Student: The site on this acyl-CoA thioesterase from the FCB group combines a strand's backbone hydrogen-bonding groups with greasy, charged and histidine side chains. How can a minibinder satisfy that mixture?

The target is: MRQGESRFRVRYVESDQMGVVHHSNYIIWFEQGRTDYMREIGVDYADVEREGIFLPVAELHIRYGAPARYGDEVRVLTRVERVQSRAVTFAYEVFRADSDELLASGYTRLVAMDASGVARRLPDSIIARFADVAHAPAS

The starting binder is: MSEEEEVRKEKGDDYTVRYYRDGDDFSVIVENDFARARIEMPREKFDPETAARKLIEAFEAIAETLERFAN

A model of the two together, with the target as the first chain:
Amino acid sequence: MRQGESRFRVRYVESDQMGVVHHSNYIIWFEQGRTDYMREIGVDYADVEREGIFLPVAELHIRYGAPARYGDEVRVLTRVERVQSRAVTFAYEVFRADSDELLASGYTRLVAMDASGVARRLPDSIIARFADVAHAPAS
Amino acid sequence: MSEEEEVRKEKGDDYTVRYYRDGDDFSVIVENDFARARIEMPREKFDPETAARKLIEAFEAIAETLERFAN
Repeated sequence: MRQGESRFRVRYVESDQMGVVHHSNYIIWFEQGRTDYMREIGVDYADVEREGIFLPVAELHIRYGAPARYGDEVRVLTRVERVQSRAVTFAYEVFRADSDELLASGYTRLVAMDASGVARRLPDSIIARFADVAHAPAS
Repeated sequence: MSEEEEVRKEKGDDYTVRYYRDGDDFSVIVENDFARARIEMPREKFDPETAARKLIEAFEAIAETLERFAN
């Protein structure tokens, strides 16, 4: 599975006065899309954390194209862009579901750390799982 | 980014905010030694001040999480 897809509906409380989606909603959608996709490829956060490894976000990038509005359904496509020994980067695209208009794109870089805040190597099995999907073969 | 021009710089608690113009796009970068957040947007479709405020809020959450691990 070379990318994941999540769907969300824009709620009124997620909009500003003019019905435009607040920029922080895309960040939340990225996080949920990443969580869903990791589960689909067999990388469960709970299992990683049970081994004492945490994956906080250290870098976030969002490029906005067009606003989403109250009542829109959006599709968030998530993929592993790159995996490194101590980090993984996910890329995202957000489309308006009924028109396939690109609303936003971006990436997050997660750094593997232990509970003491020391950067740690990801387990080899996790690196292998990410690497298997990171070479964006044609889908 | 060879076409970007810095138009404003601000400091917060333990981070720096830089604002850039790149043609019709507006960018905001918030960063410290440990974390970096960036947003790019077409100026005509989004309110830059609102976008920057939300990015700073998101960065503060990221930075707080990382500080807990670094300490």

Tutor: It lays its fourth strand along the target's A58 to Y64, with a loop and helix covering neighboring surfaces. All structures and binding effects here are computed, not measured. Mutated positions are always the binder's, and the residues they contact are the target's.

Student: Is A37→M + R38→E + F46→H + T65→I expected to keep, gain or lose binding? A37 touches L60, R38 pairs with L60 and I62 beside H61, F46 covers Y64 through P67, and T65 grazes P56.

Tutor: Likely to lose a great deal. H46 hydrogen-bonds to H23 and the G65 backbone, but I65 has no steady contact and the binder's helix loses V57 and M113. Disturbed helix packing may outweigh the new bonds.

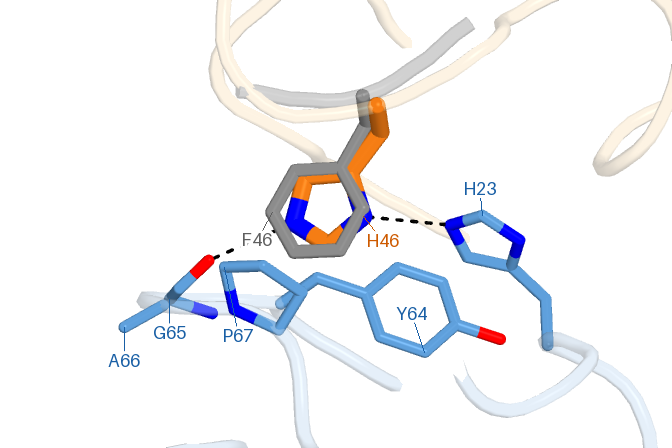
F46→H near the target's H23, Y64, G65 and P67, with the old side chain gray, the new orange and target residues blue. Throughout, dashed lines are the polar contacts of just the one model drawn; only those that persist from model to model count as bonds in the text.

Student: Give me a word for I39→V + K54→Y + A58→M + L66→D. I39 touches Y64, K54 meets H22 and H23, the binder's A58 meets I27, and L66 rests on P56 and M113.

Tutor: Decline, as predicted. Y54 hydrogen-bonds to H22 and M58 reaches L60, but D66 loses its footing. A carboxylate probably suits that nonpolar patch poorly.

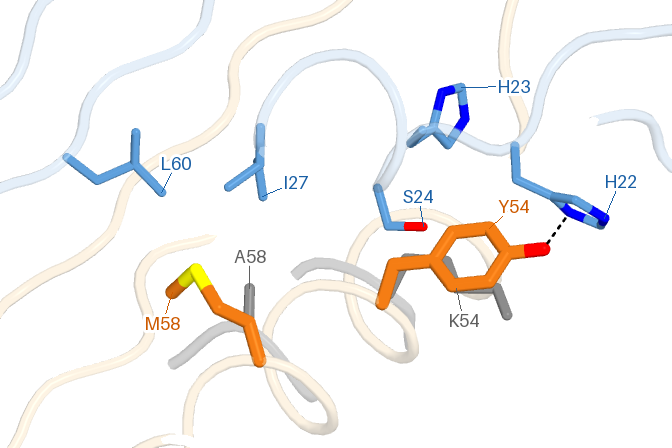
K54→Y and A58→M near the target's H22, H23, I27 and L60.

Student: Would I regret ordering I39→Y + L66→E, replacing those same contacts with Y64 and with P56 and M113?

Tutor: Probably; predicted binding is far worse. Y39 adds I62, but E66 has no steady contact, and the binder's F69 loses its backbone bond to G117. Again the acid is a suspect.

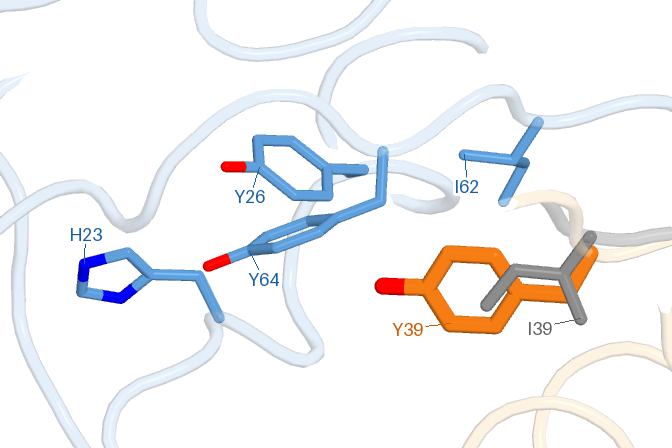
I39→Y near the target's H23, I62 and Y64.

Student: Should A35→N + R36→F + E40→Q + A51→S keep, gain or lose binding? A35 grazes A58 and A51 touches H23. R36 and E40 pair with the target's strand and form salt bridges to E59 and R63.

Tutor: Likely to lose heavily. No reliable binding arrangement emerges, so there are no contacts to interpret. Removing both charge pairs might contribute.

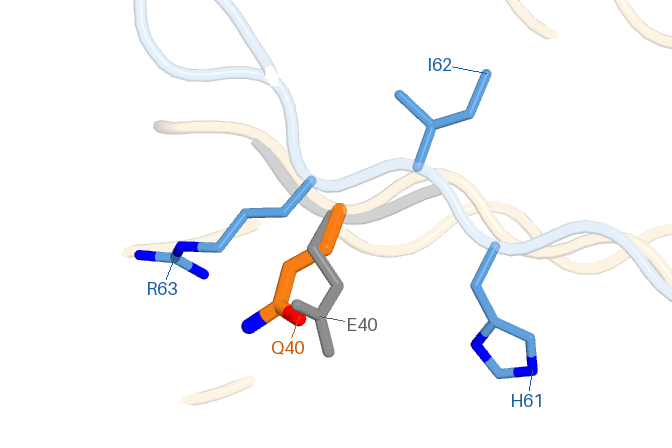
E40→Q near the target's H61, I62 and R63.

Student: E3→N + K54→E? E3 is off the interface, and K54 lies against H22 and H23.

Tutor: Improvement, by prediction, so this becomes the current lead. N3 stays clear of the target, while E54 hydrogen-bonds to the H23 backbone. Carboxylates readily accept bonds from exposed amides near a helix's start, making E54 the likelier cause.

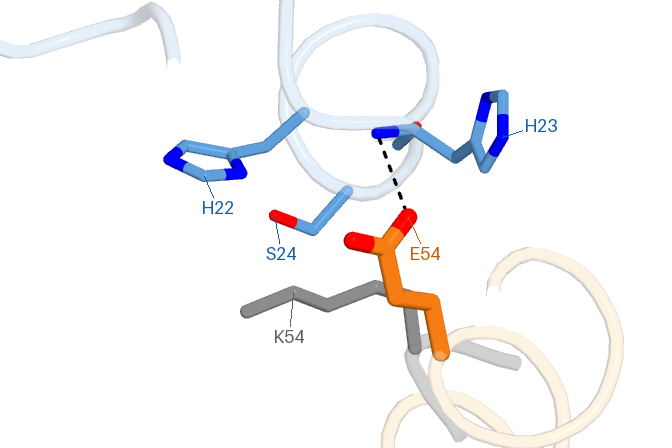
K54→E near the target's H22, H23 and S24.

Student: Would I regret adding A37→M + F69→I? A37 touches L60, while F69 covers F54, P56, M113 and A115 and bonds to the G117 backbone.

Tutor: Probably; modelled binding worsens. M37 keeps L60, but I69 only skims the surface, and the binder's I62 loses V57 and L60. The helix seems less well seated.

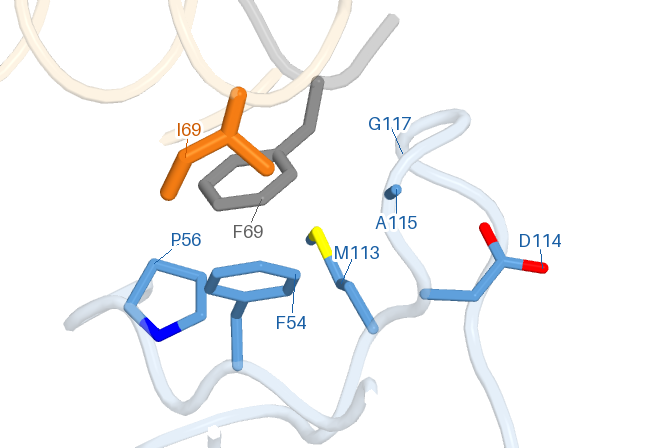
F69→I near the target's F54, P56, M113 and G117.

Student: Keep, gain or lose for R38→Q + F46→R + L66→F + F69→L? R38 flanks H61, F46 spans H23 and Y64 through P67, and L66 and F69 share P56 and M113.

Tutor: A large loss is expected. R46 forms a salt bridge with D16 but abandons Y64 through P67. F66 adds V57, while L69 loses the G117 bond. The new charge pair may not repay that lost packing.

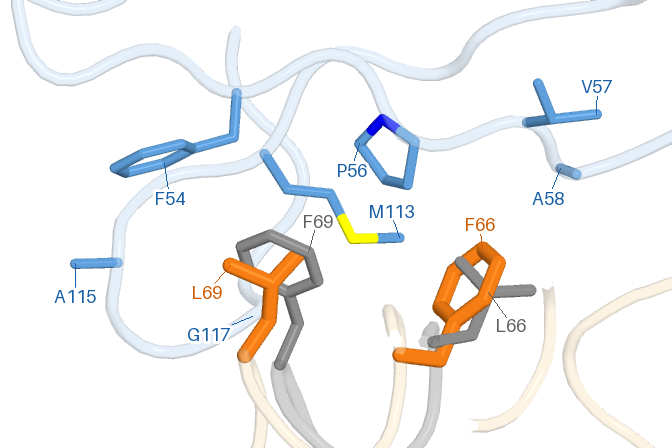
F69→L and L66→F near the target's F54, P56, V57 and M113.

Student: A verdict on E40→S + E54→I? E40 has the R63 salt bridge, and E54 bonds to the H23 backbone.

Tutor: Decline is the prediction. S40 keeps the strand pairing without the salt bridge, and I54 touches H23 and S24 without hydrogen bonding. Either missing polar interaction could matter.

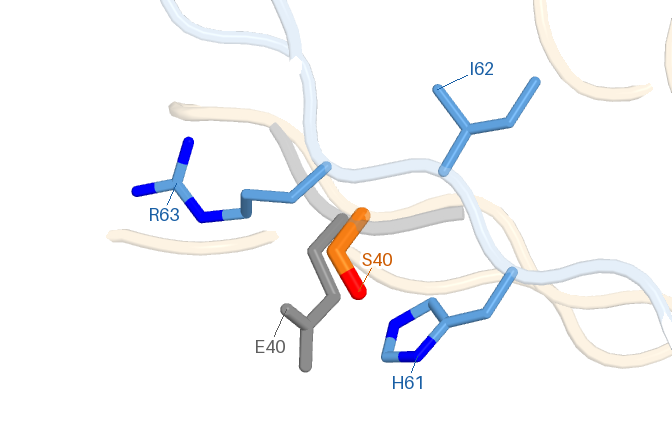
E40→S near the target's H61, I62 and R63.

Student: Is F46→H + E54→P + A58→I + L66→M an order I'd regret? F46 spans H23 to P67, E54 bonds to H23, the binder's A58 grazes I27 and L60, and L66 touches P56, A58 and M113.

Tutor: Probably; computed binding falls. I58 meets S24 and I27, and M66 keeps P56 and M113, but H46 retains only Y64. Proline loses the H23 bond and may strain the binder's helix.

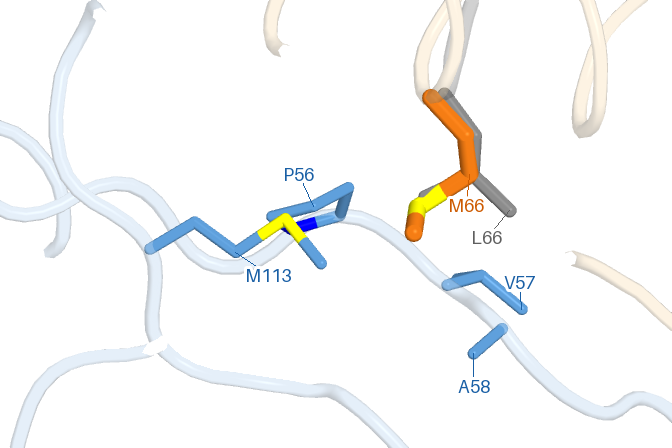
L66→M near the target's P56, A58 and M113.

Student: Does D14→G + R38→E + F46→H + I62→L keep, gain or lose? D14 has no steady contact, R38 flanks H61, F46 lies over Y64 and P67, and the binder's I62 touches V57 and L60.

Tutor: Likely to lose binding. H46 bonds to H23 and G65, but L62 gives up L60, and the binder's L66 slips off A58. Even a leucine swap may disturb the helix's fit.

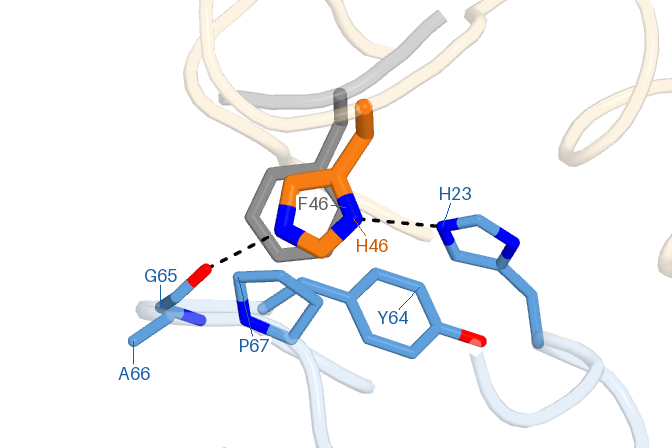
F46→H near the target's H23, Y64, G65 and P67.

Student: And a word for E5→K + R38→E + I39→M + F46→H? E5 is off the interface, R38 flanks H61, and I39 and F46 both touch Y64.

Tutor: Improvement is predicted, and this becomes the current lead. M39 keeps Y64, H46 bonds to H23 and G65, and the binder's E54 adds a bond to S24, though its R36 loses the E59 salt bridge. R38→E and F46→H also appeared together in losing mutants, so the accompanying mutations seem decisive.

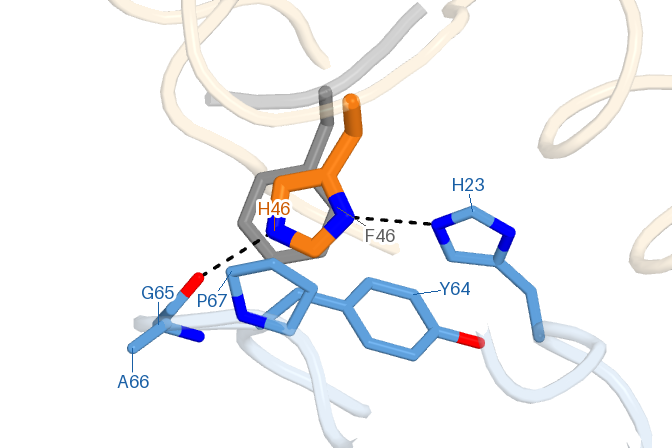
F46→H beside the target's H23 and Y64 through P67.

Student: Would I regret F34→L + E38→K + K45→E + A70→L? E38 flanks H61. F34 grazes A58, K45 skims G65 through P67, and A70 brushes S116 and G117.

Tutor: Not really; predicted binding is about unchanged, and the current lead stays. L70 settles against G117 and little else moves. K38 keeps the strand pairing, which uses backbone atoms and may explain why reversing the charge is tolerated.

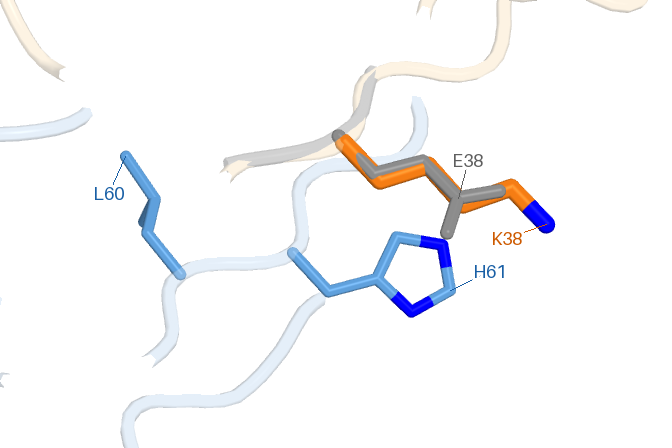
E38→K near the target's L60 and H61.

Student: Keep, gain or lose with R36→Y + A51→Q + E54→D + L66→A? R36 pairs with A58 and L60, A51 touches H23, E54 bonds to H23 and S24, and L66 covers P56, A58 and M113.

Tutor: Likely to lose substantially. Y36 still pairs and Q51 bonds to H23, but D54 loses S24 and A66 merely brushes V57. Alanine is probably too small for that patch.

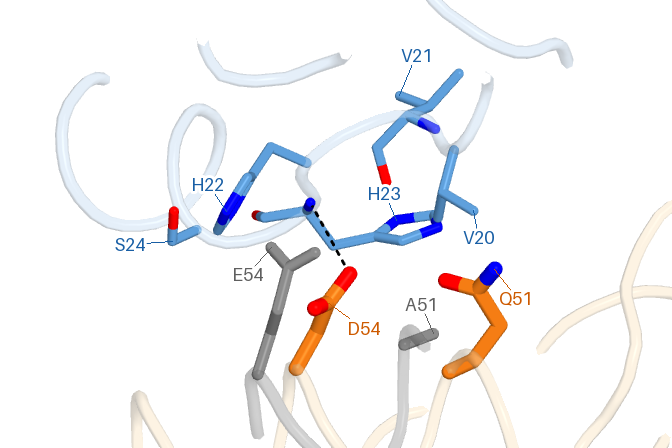
E54→D and A51→Q near the target's H22, H23 and S24.

Student: A word for A35→F + E40→K + E54→V + I62→P? A35 grazes A58, E40 engages H61 and R63, E54 bonds to H23 and S24, and the binder's I62 covers V57, A58 and L60.

Tutor: Decline, and a steep one in the prediction. The binder shifts. F35 reaches V57, but K40 puts positive charge beside R63, V54 loses the hydrogen bonds, and P62 loses contact and may bend the helix.

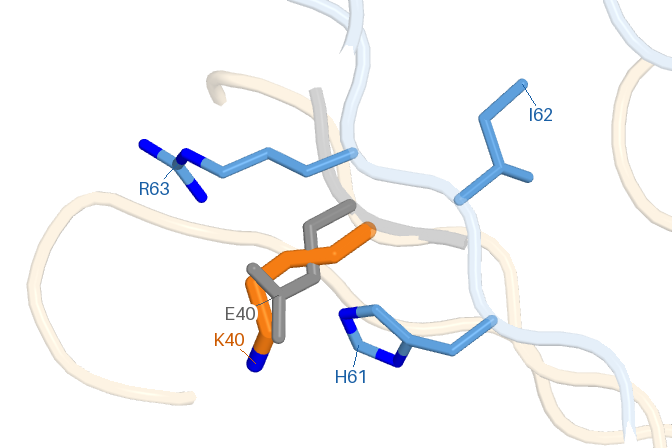
E40→K near the target's H61, I62 and R63.

Student: Might I regret L55→Y + I62→D? L55 grazes L60, and the binder's I62 covers V57, A58 and L60.

Tutor: Probably; binding is expected to weaken. Y55 meets I27 and L60, but D62 has no steady contact and the binder's E54 loses its S24 bonds. Charge facing that greasy stretch is a plausible cost.

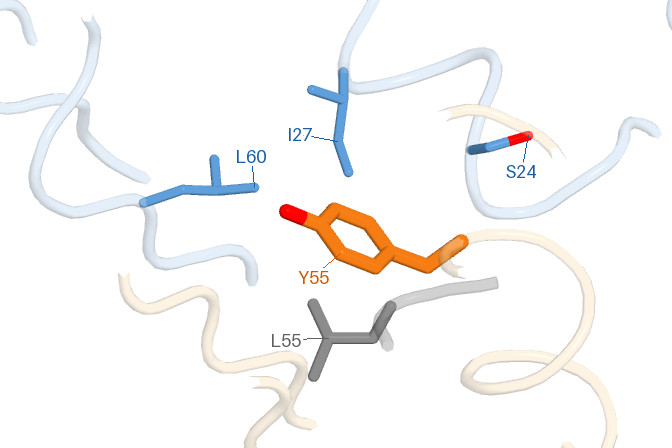
L55→Y near the target's S24, I27 and L60.

Student: Will E40→Q + E54→D keep, gain or lose binding? E40 engages H61 and R63, and E54 bonds to H23 and S24.

Tutor: Likely to keep it, leaving the current lead in place. Q40 trades the R63 salt bridge for a hydrogen bond, and D54 bonds to the H23 and S24 backbone. Hydrogen bonding apparently suffices, suggesting these mutations were not the main trouble in earlier mutants.

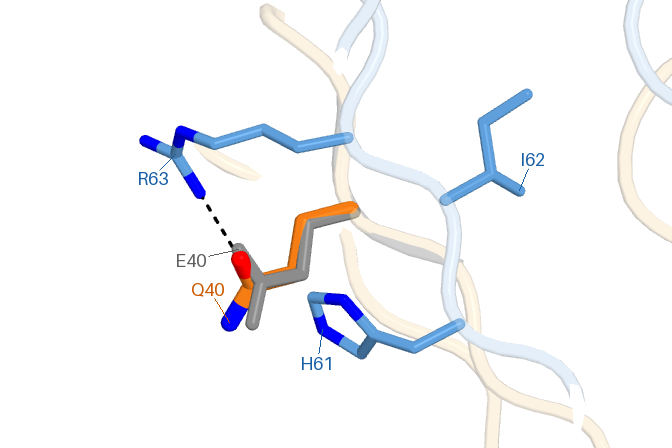
E40→Q near the target's H61, I62 and R63.

Student: A verdict on E38→S + M39→L + E40→Q + K45→H? E38 flanks H61, M39 touches Y64, E40 engages H61 and R63, and K45 skims G65 through P67.

Tutor: Unchanged, roughly, by prediction, so nothing is carried forward. S38 bonds to H61, L39 keeps Y64 and H45 meets P67. The salt bridges to R63 disappear, but intact backbone pairing may make them dispensable.

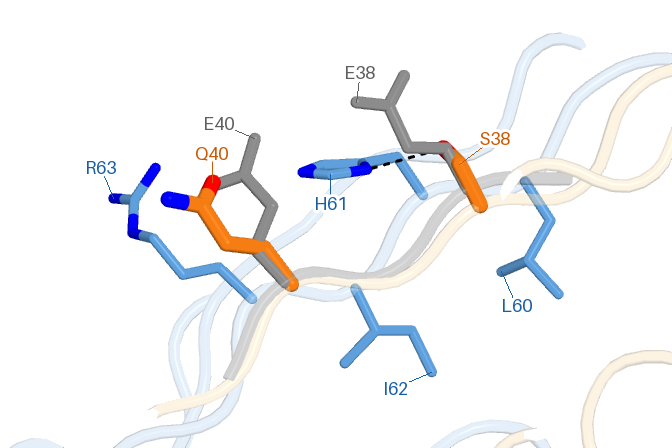
E40→Q and E38→S near the target's H61, I62 and R63.

Student: Would I regret R36→E + E38→R + E54→S + L55→A? R36 and E38 pair with the target's strand, E54 bonds to H23 and S24, and L55 grazes L60.

Tutor: Probably; predicted binding drops. The pairing survives, but S54 loses the hydrogen bonds and A55 loses contact. E36 also sits near the target's E59, where like charges may repel.

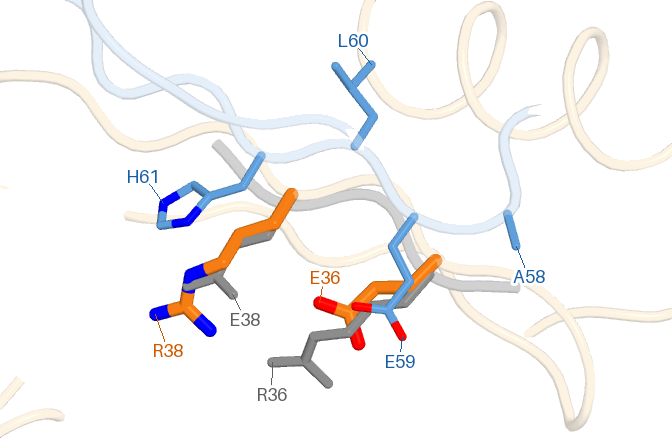
E38→R and R36→E near the target's E59, L60 and H61.

Student: Keep, gain or lose for K9→I + A35→L + A37→M + F69→I? K9 is off the interface, A35 grazes A58, A37 touches L60, and F69 covers F54, P56 and A115 and bonds to G117.

Tutor: Likely to gain, making it the current lead. L35 rests on V57 and A58, M37 keeps L60, and the binder's R36 regains its E59 salt bridge, though I69 only skims the target. A37→M + F69→I fared worse on an earlier lead, so L35's added packing may help, but I9 or the intervening mutations could too.

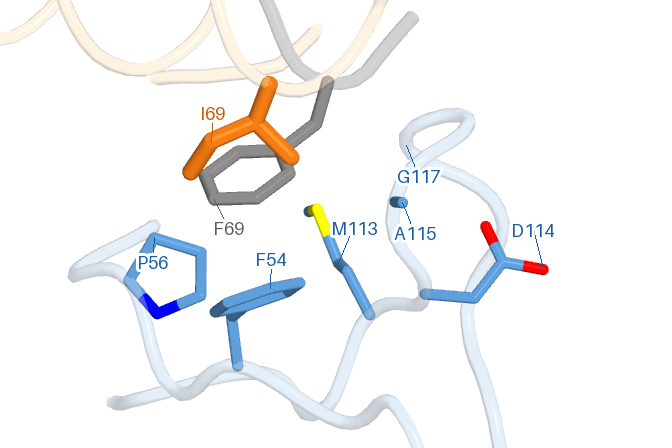
F69→I near the target's F54, P56, A115 and G117.

Student: Which design is best overall?

Tutor: That one, with a confidently modelled interface and predicted binding far better than the start. It carries E3→N + E5→K + K9→I + A35→L + A37→M + R38→E + I39→M + F46→H + K54→E + F69→I.

Its sequence is: MSNEKEVRIEKGDDYTVRYYRDGDDFSVIVENDFLRMEMEMPREKHDPETAARELIEAFEAIAETLERIAN

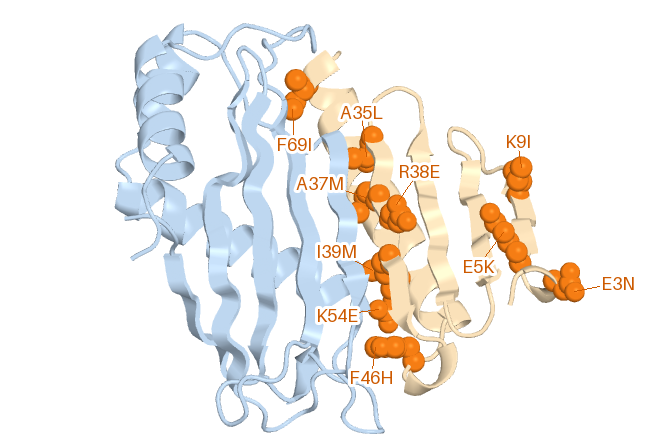
The final complex, with the target pale blue, the binder pale orange and side chains differing from the start as orange spheres.

Student: So what does this target want from a binder?

Tutor: The predictions favor backbone pairing from binder positions 36, 38 and 40 to the target's A58 through Y64. Position 38 tolerates varied polar side chains, while arginine at 36 complements E59, and glutamate or glutamine at 40 suits R63. Between and beside these, they favor leucine at 35 and methionines at 37, 39 and 41, covering V57, A58, L60, Y64 and H23.

Around the target's H23, they favor an acid at 54 to accept backbone hydrogen bonds, and accommodate histidine at 46 reaching across to G65. On the helix, keep 62 and 66 nonpolar and reasonably large, although 62 shows no steady contact in the final model. Avoid acids at those positions, prolines in the helix, and charges matching E59 or R63. Because the mutations came in groups, these preferences remain inferences.